# Editing a minibinder against a mycobacterial ANTAR domain protein

The target is an ANTAR domain-containing protein from Mycobacteriaceae: MAVIPTRRDGRRTLCAAEGVVAVLRQCSLDDAFGDIVRTAQRHNVAPLRLAEALLAATQCDTGADADPTATQVVEQTWGDLLRTARLLTPCL

The starting binder has 71 residues: NNQELEAKASPEDRAFAARTKRIAKRLVREALEEGKKTAIQIIDEALEIAQVVPQFIINWLKELKAEVESN

Predicted complex (target, then binder):
């Protein structure tokens, strides 16, 4: 049987990334969702790849293989905010 | 029809759809200040999450794209 990615798995990734952005920017979840989609549009990156890369950047040991282009966009867009948040809640 | 598809959706799917529609309308409205091209690009990015959204949202986004293109 061919494995097809479930709608719920992608939705969970997107919703988790929205939560991260909402905390980082101190904005609503609606604004966070918009930030992700707008950033993806500006950099011509798939929104789900961007969300995956953002979640990987917040975790110390994900084991996930994040898209390198999306990872670069995450660093450009939220990197300073992530470093500030890590000073307040360090990994390890 | 699209309304029937939406009525048959789970409560979770309907809630996600309502939020997606609200946010897409706002992003498109803001993007139109930059021009139709930017607004179309926003809708196209939203359509790239099609595998995570119900079909009635995909249909709704395509109708929104057509409206933006015609105006």

The site is largely helical. On the target, Phe33, Val37, Pro47 and Leu48 offer nonpolar surface, while Arg11, Glu18, Asp30, Asp31 and Arg38 supply charge. The binder meets them with its second and third helices.

All structures and changes in binding described here are computed, and none is confirmed by experiment. Each round edits the template, meaning the best binder so far.

## Round 1: glutamate in place of Arg19, aspartate in place of Val52

Binder Arg19 forms a salt bridge with target Glu18, while Val52 touches target Gly10, Arg11 and Leu48. With these edits, the binder is predicted to bind far less strongly. No reliable pose emerges, and the template stands. Plausibly, Glu19 repels target Glu18 and Asp52 brings charge against nonpolar surface.

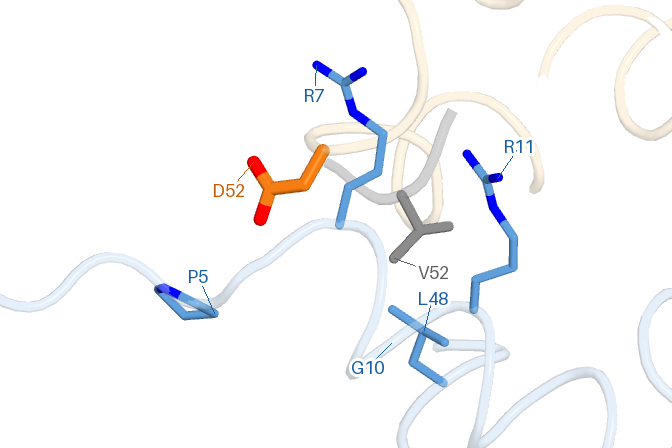
Aspartate (orange) in place of Val52 (gray), overlaid on the template's pose, with target Gly10, Arg11 and Leu48 (blue). Throughout, dashed lines are the polar contacts of just the one model drawn; the text goes by what most predictions agree on, which may be fewer bonds.

## Round 2: phenylalanine in place of Ala46

Ala46, on the binder's third helix, has no lasting target contact. Predicted binding after the edit is far better than the template's. The ring rests against target Phe33 and Val37, probably filling a hydrophobic space that alanine leaves empty. This variant becomes the template.

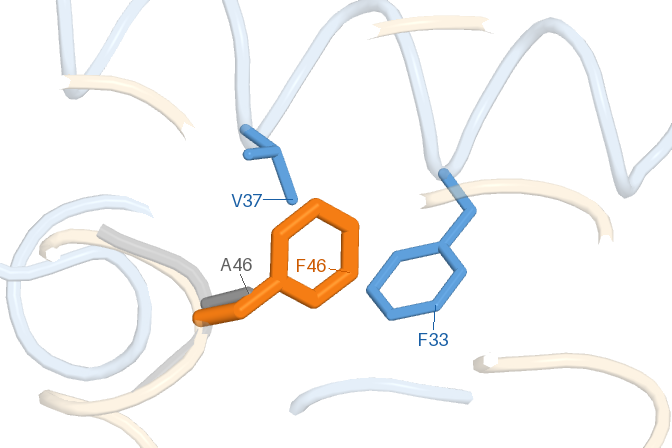
Phenylalanine in place of Ala46, with target Phe33 and Val37.

## Round 3: valine in place of Ile23, threonine in place of Glu45, leucine in place of Val52

Ile23 lies against target Asp30 and Phe33, Glu45 against target Ala40, Gln41 and Pro47, and Val52 against target Arg7, Gly10, Arg11 and Leu48. Modelling places the variant above the template, so all three edits carry forward. Thr45 adds target Val37, binder Ile49 reaches target Phe33, and Val23 and Leu52 keep most of the old contacts. Closer nonpolar packing may explain the shared gain.

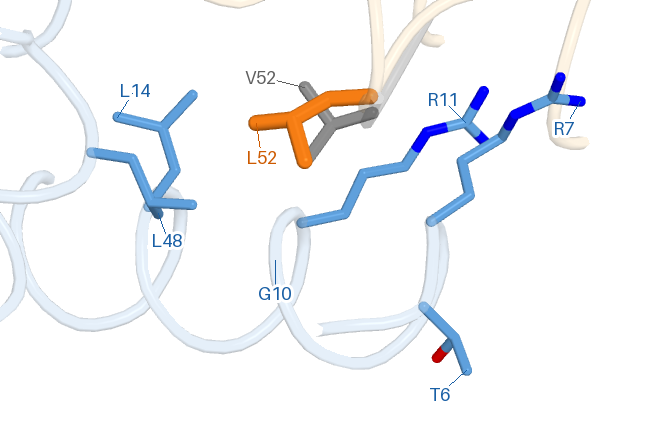
Leucine in place of Val52, with target Gly10, Arg11 and Leu48.

## Round 4: phenylalanine in place of Leu27, asparagine in place of Glu34, tyrosine in place of Leu52

Leu27 covers target Gly34 and Val37, Glu34 pairs with target Arg38, and Leu52 meets target Gly10, Arg11 and Leu48. Under these edits, predicted affinity drops sharply, and they are discarded. Phe27 trades target Val37 for Arg38, the salt bridge disappears, and Tyr52 loses a backbone hydrogen bond to target Arg11. Phe27 may be too bulky, but its effect is not isolated.

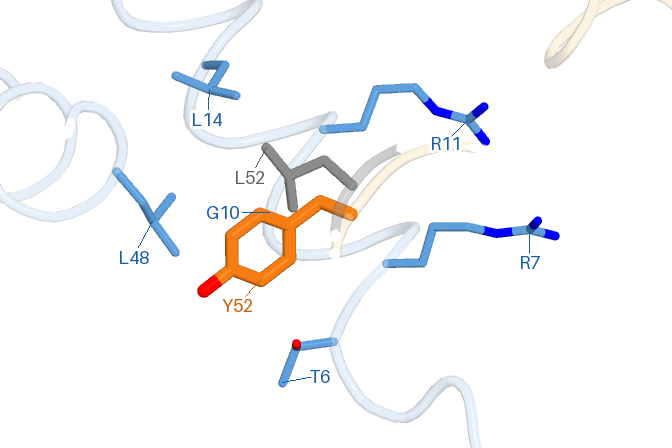
Tyrosine in place of Leu52, with target Arg7, Gly10 and Leu48.

## Round 5: lysine in place of Glu12, leucine in place of Arg26

Glu12 grazes target Arg11, while Arg26 bonds to target Asp31 and the backbone of Asp30. With both edits introduced, computed affinity falls steeply, so neither is kept. The binder finds no convincing placement. Repulsion between Lys12 and target Arg11 may compound the loss of polar bonds.

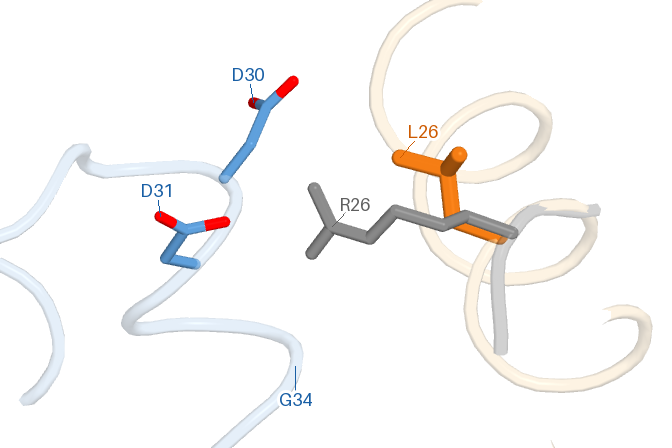
Leucine in place of Arg26, overlaid on the template's pose, with target Asp30 and Asp31.

## Round 6: histidine in place of Arg19, glycine in place of Val53

Arg19 pairs with target Glu18 and leans on target Asp30 and Phe33; Val53, in a loop, brushes target Arg7 and Arg11. So edited, the binder is expected to bind more strongly. His19 hydrogen-bonds to target Glu18 and Asp30 and nestles against target Leu29 and Phe33, while Gly53 stays peripheral. The contacts suggest histidine helps, though glycine could also relax the loop. Both enter the template.

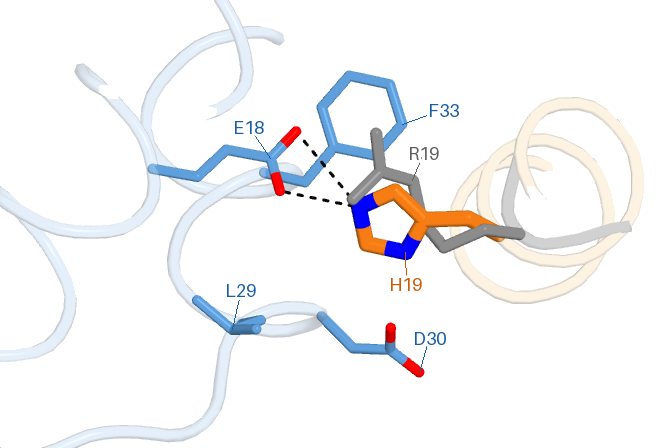
Histidine in place of Arg19, with target Glu18, Leu29, Asp30 and Phe33.

## Round 7: histidine in place of Asp13, methionine in place of Arg26

Asp13 and Arg26 form salt bridges with target Arg11 and Asp31, respectively. Modelled binding afterwards is on par with that of the template, which stays. Both bridges go, but binder Glu12 forms one with target Arg11, perhaps compensating.

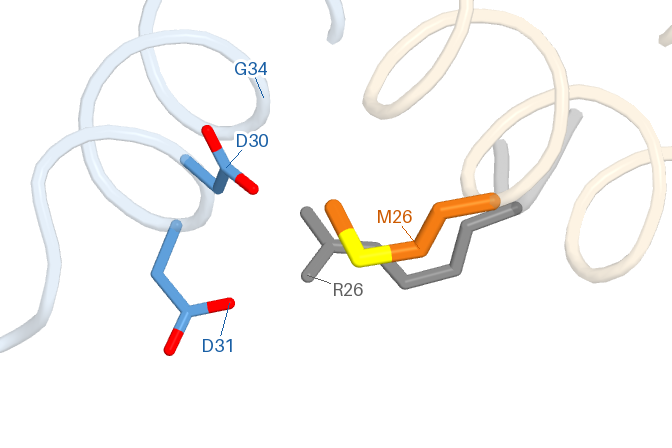
Methionine in place of Arg26, with target Asp30 and Asp31.

## Round 8: valine in place of Asp13, aspartate in place of Phe16, glutamate in place of Arg26

Asp13 and Phe16 engage target Arg11, and Arg26 pairs with target Asp31. The prediction puts this variant far below the template, and it is dropped. There is no dependable pose to inspect, but target Asp30 and Asp31 could well repel Glu26.

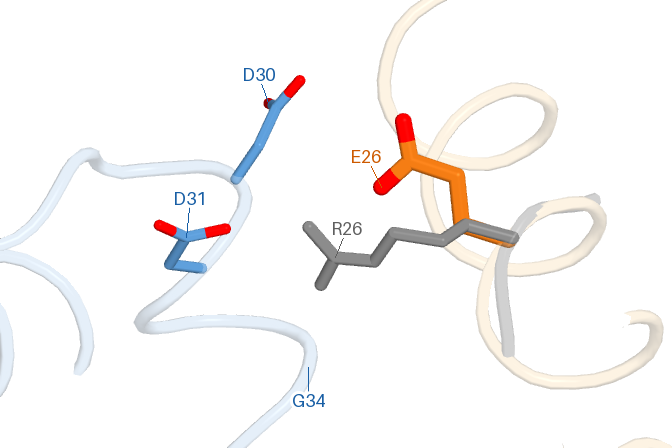
Glutamate in place of Arg26, overlaid on the template's pose, with target Asp30 and Asp31.

## Round 9: asparagine in place of His19, tyrosine in place of Leu52

His19 bonds to target Glu18 and Asp30; Leu52 sits against target Gly10, Arg11 and Leu48. Under these edits, predicted affinity holds steady, and the template remains. Asn19 touches only target Phe33, and Tyr52 only target Arg7. The sparser contacts do not explain the tie.

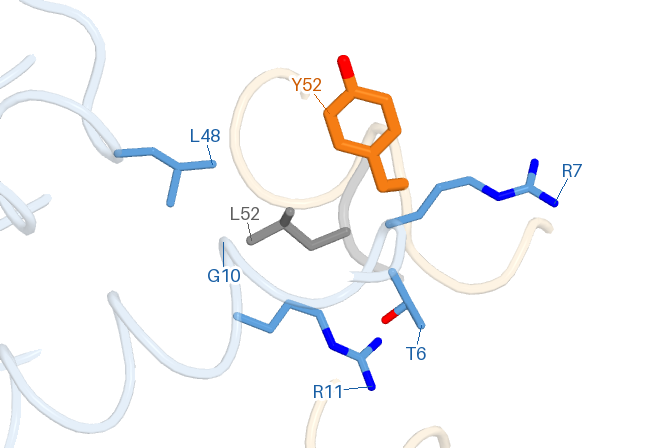
Tyrosine in place of Leu52, with target Arg7, Arg11 and Leu48.

## Round 10: tyrosine in place of Thr45, glutamine in place of Gly53

Thr45 touches target Val37 and Pro47, while Gly53 skims target Arg7 and Arg11. With the pair introduced, modelled affinity falls, so neither carries forward. Tyr45 reaches target Ala40 and Gln41 and hydrogen-bonds to target Asn44, but leaves Val37. That lost packing, or a stiffer loop without glycine, may outweigh the additions.

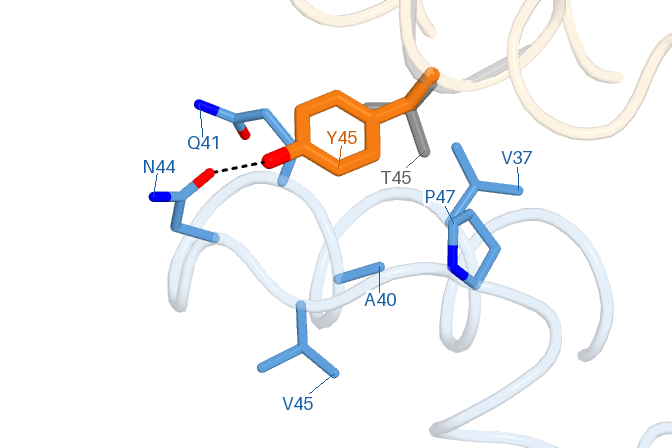
Tyrosine in place of Thr45, with target Val37, Gln41, Asn44 and Pro47.

## Round 11: tryptophan in place of His19, tyrosine in place of Arg26

Between them, His19 and Arg26 engage target Glu18, Asp30 and Asp31. Given these edits, the binder is predicted to bind much more weakly, and the template stands. No trustworthy pose appears; two large rings may crowd this acidic patch.

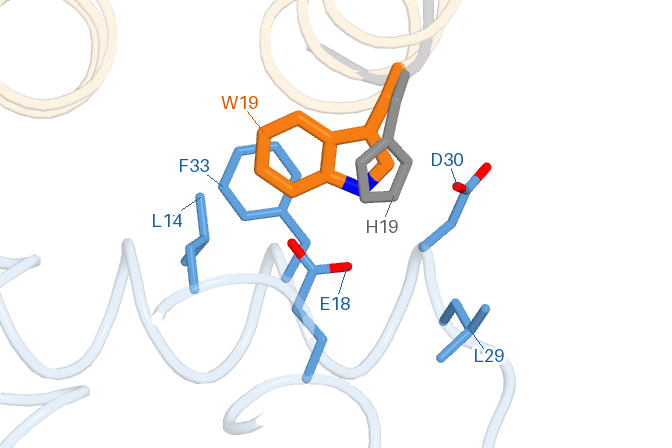
Tryptophan in place of His19, overlaid on the template's pose, with target Glu18, Asp30 and Phe33.

## Round 12: leucine in place of Ile42

Ile42 rests on target Arg38 and Gln41. Computed binding after the edit roughly matches that of the template, which is retained. Leu42 keeps only the contact with target Gln41, suggesting that a similarly sized aliphatic side chain suffices.

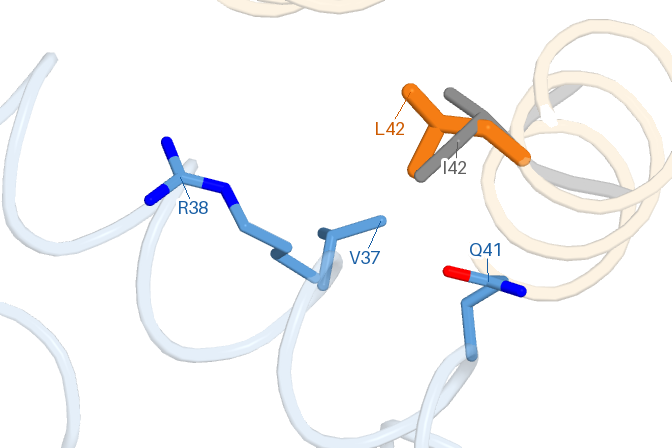
Leucine in place of Ile42, with target Val37, Arg38 and Gln41.

## Round 13: phenylalanine in place of Glu48

Glu48 lies against target Pro47. Modelling ranks the edit far below the template, and it is set aside. The binder adopts a different pose, with Phe48 on target Thr58, Ala85, Arg86 and Thr89. An exposed ring may favor a competing placement.

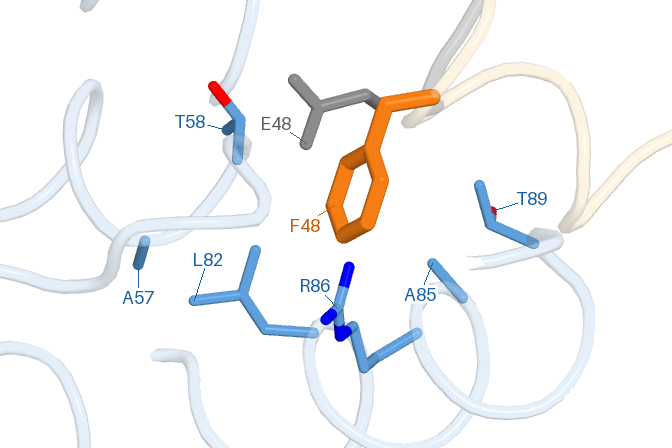
Phenylalanine in place of Glu48, with the template overlaid on the new pose, near target Thr58, Ala85, Arg86 and Thr89.

## Round 14: aspartate in place of Phe16

Phe16 leans on target Arg11. Under this edit, expected affinity is about unchanged, and the template stays. Asp16 and binder Glu12 both form salt bridges with that arginine, so charge pairing apparently substitutes for ring packing.

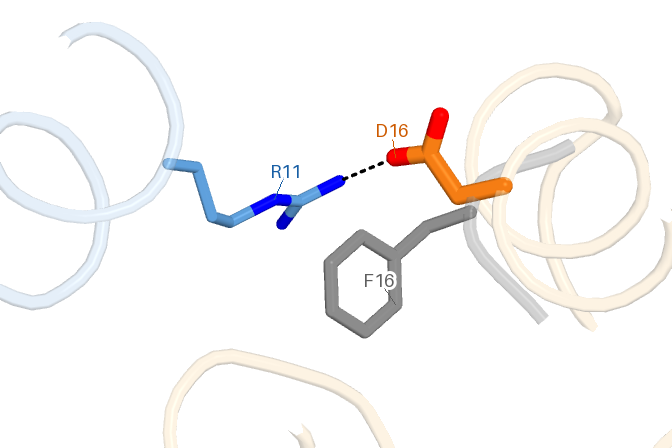
Aspartate in place of Phe16, with target Arg11.

## Round 15: proline in place of Val23, tyrosine in place of Gln41, valine in place of Ile49

Val23 and Ile49 both touch target Phe33, and binder Gln41 hydrogen-bonds to the target's own Gln41. With these edits introduced, predicted affinity plunges, and none is kept. The pose is unresolved. Proline probably disturbs the second helix, though the other edits may contribute.

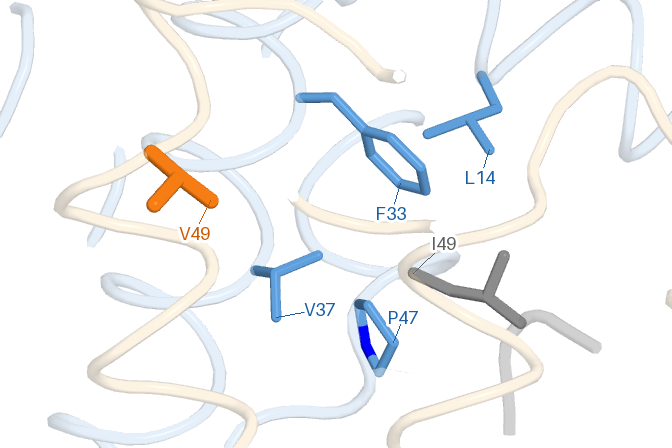
Valine in place of Ile49, overlaid on the template's pose, with target Phe33 and Pro47.

## Round 16: lysine in place of Ile49

Ile49 contacts target Phe33 and Pro47. Carrying lysine, the binder is expected to bind far less strongly, so isoleucine stays. No credible pose forms, most likely because burying a charge against nonpolar residues is costly.

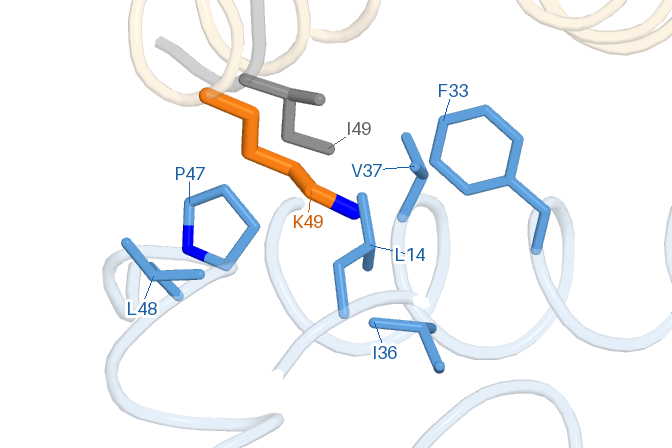
Lysine in place of Ile49, overlaid on the template's pose, with target Phe33, Val37 and Pro47.

## Round 17: phenylalanine in place of Glu34

Glu34 pairs with target Arg38. Predicted binding after the edit is level with that of the template, which remains. Phe34 makes no persistent contact, implying that the salt bridge adds little, as is common for solvent-exposed pairs.

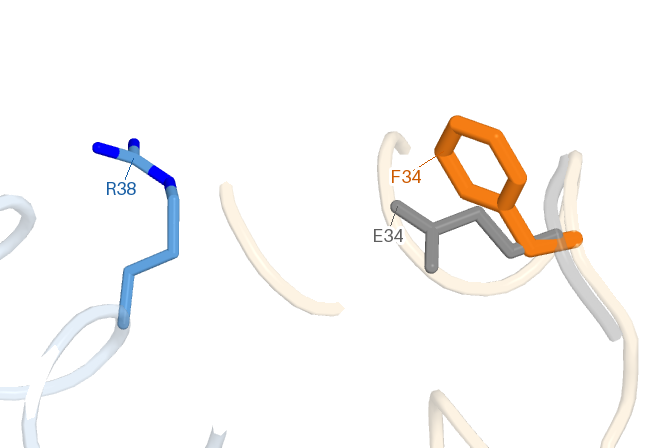
Phenylalanine in place of Glu34, with target Arg38.

## Round 18: arginine in place of His19, alanine in place of Glu48, lysine in place of Leu52

His19 bonds to target Glu18 and Asp30, Glu48 touches target Pro47, and Leu52 meets target Gly10, Arg11 and Leu48. Computation places the variant far below the template, and it is rejected. It has no settled pose. Since earlier templates accommodate Arg19, Lys52 beside target Arg11 is a likelier cause, though Ala48 cannot be excluded.

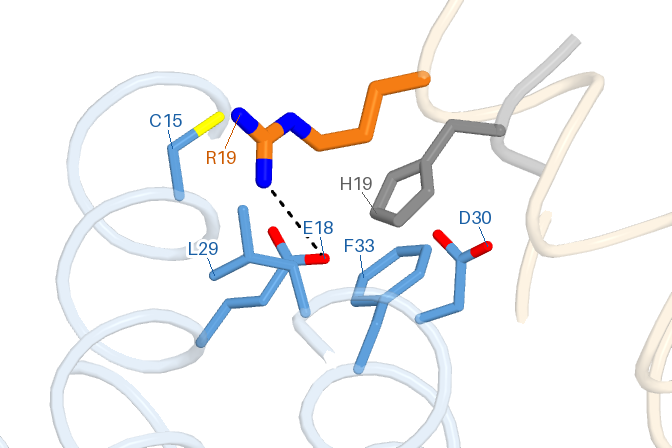
Arginine in place of His19, with target Glu18, Asp30 and Phe33.

## The resulting design

The best design, predicted to bind far better than the start, carries His19, Val23, Thr45, Phe46, Leu52 and Gly53: NNQELEAKASPEDRAFAAHTKRVAKRLVREALEEGKKTAIQIIDTFLEIAQLGPQFIINWLKELKAEVESN

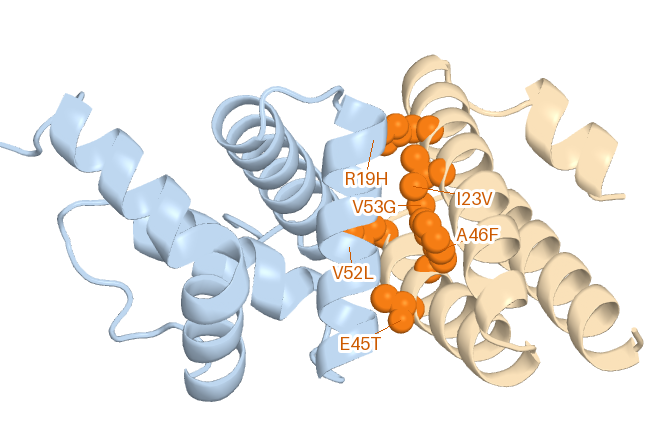
The whole complex, with the target pale blue, the binder pale orange and side chains that differ from the start as orange spheres.

## What this target wants

The predictions favor a hydrophobic center over target Phe33, Val37 and Pro47. The clearest evidence is for phenylalanine at binder position 46 and isoleucine rather than lysine at 49. Compact Val23, Leu27 and Thr45 surround them, and Leu52 covers target Gly10 and Leu48, though these positions are tested only in combination.

Facing the target's acidic patch, the favored design offers hydrogen-bonding His19 and positive Arg22 and Arg26. Other binder positions look more permissive: 16 accepts aspartate, 34 phenylalanine and 42 leucine.

The predictions argue against lysine at binder position 49 and phenylalanine at 48. Less directly, they disfavor charge at 52, acids or large aromatic rings at 19 and 26, lysine at 12, extra bulk at 27 or 45, and proline within the second helix.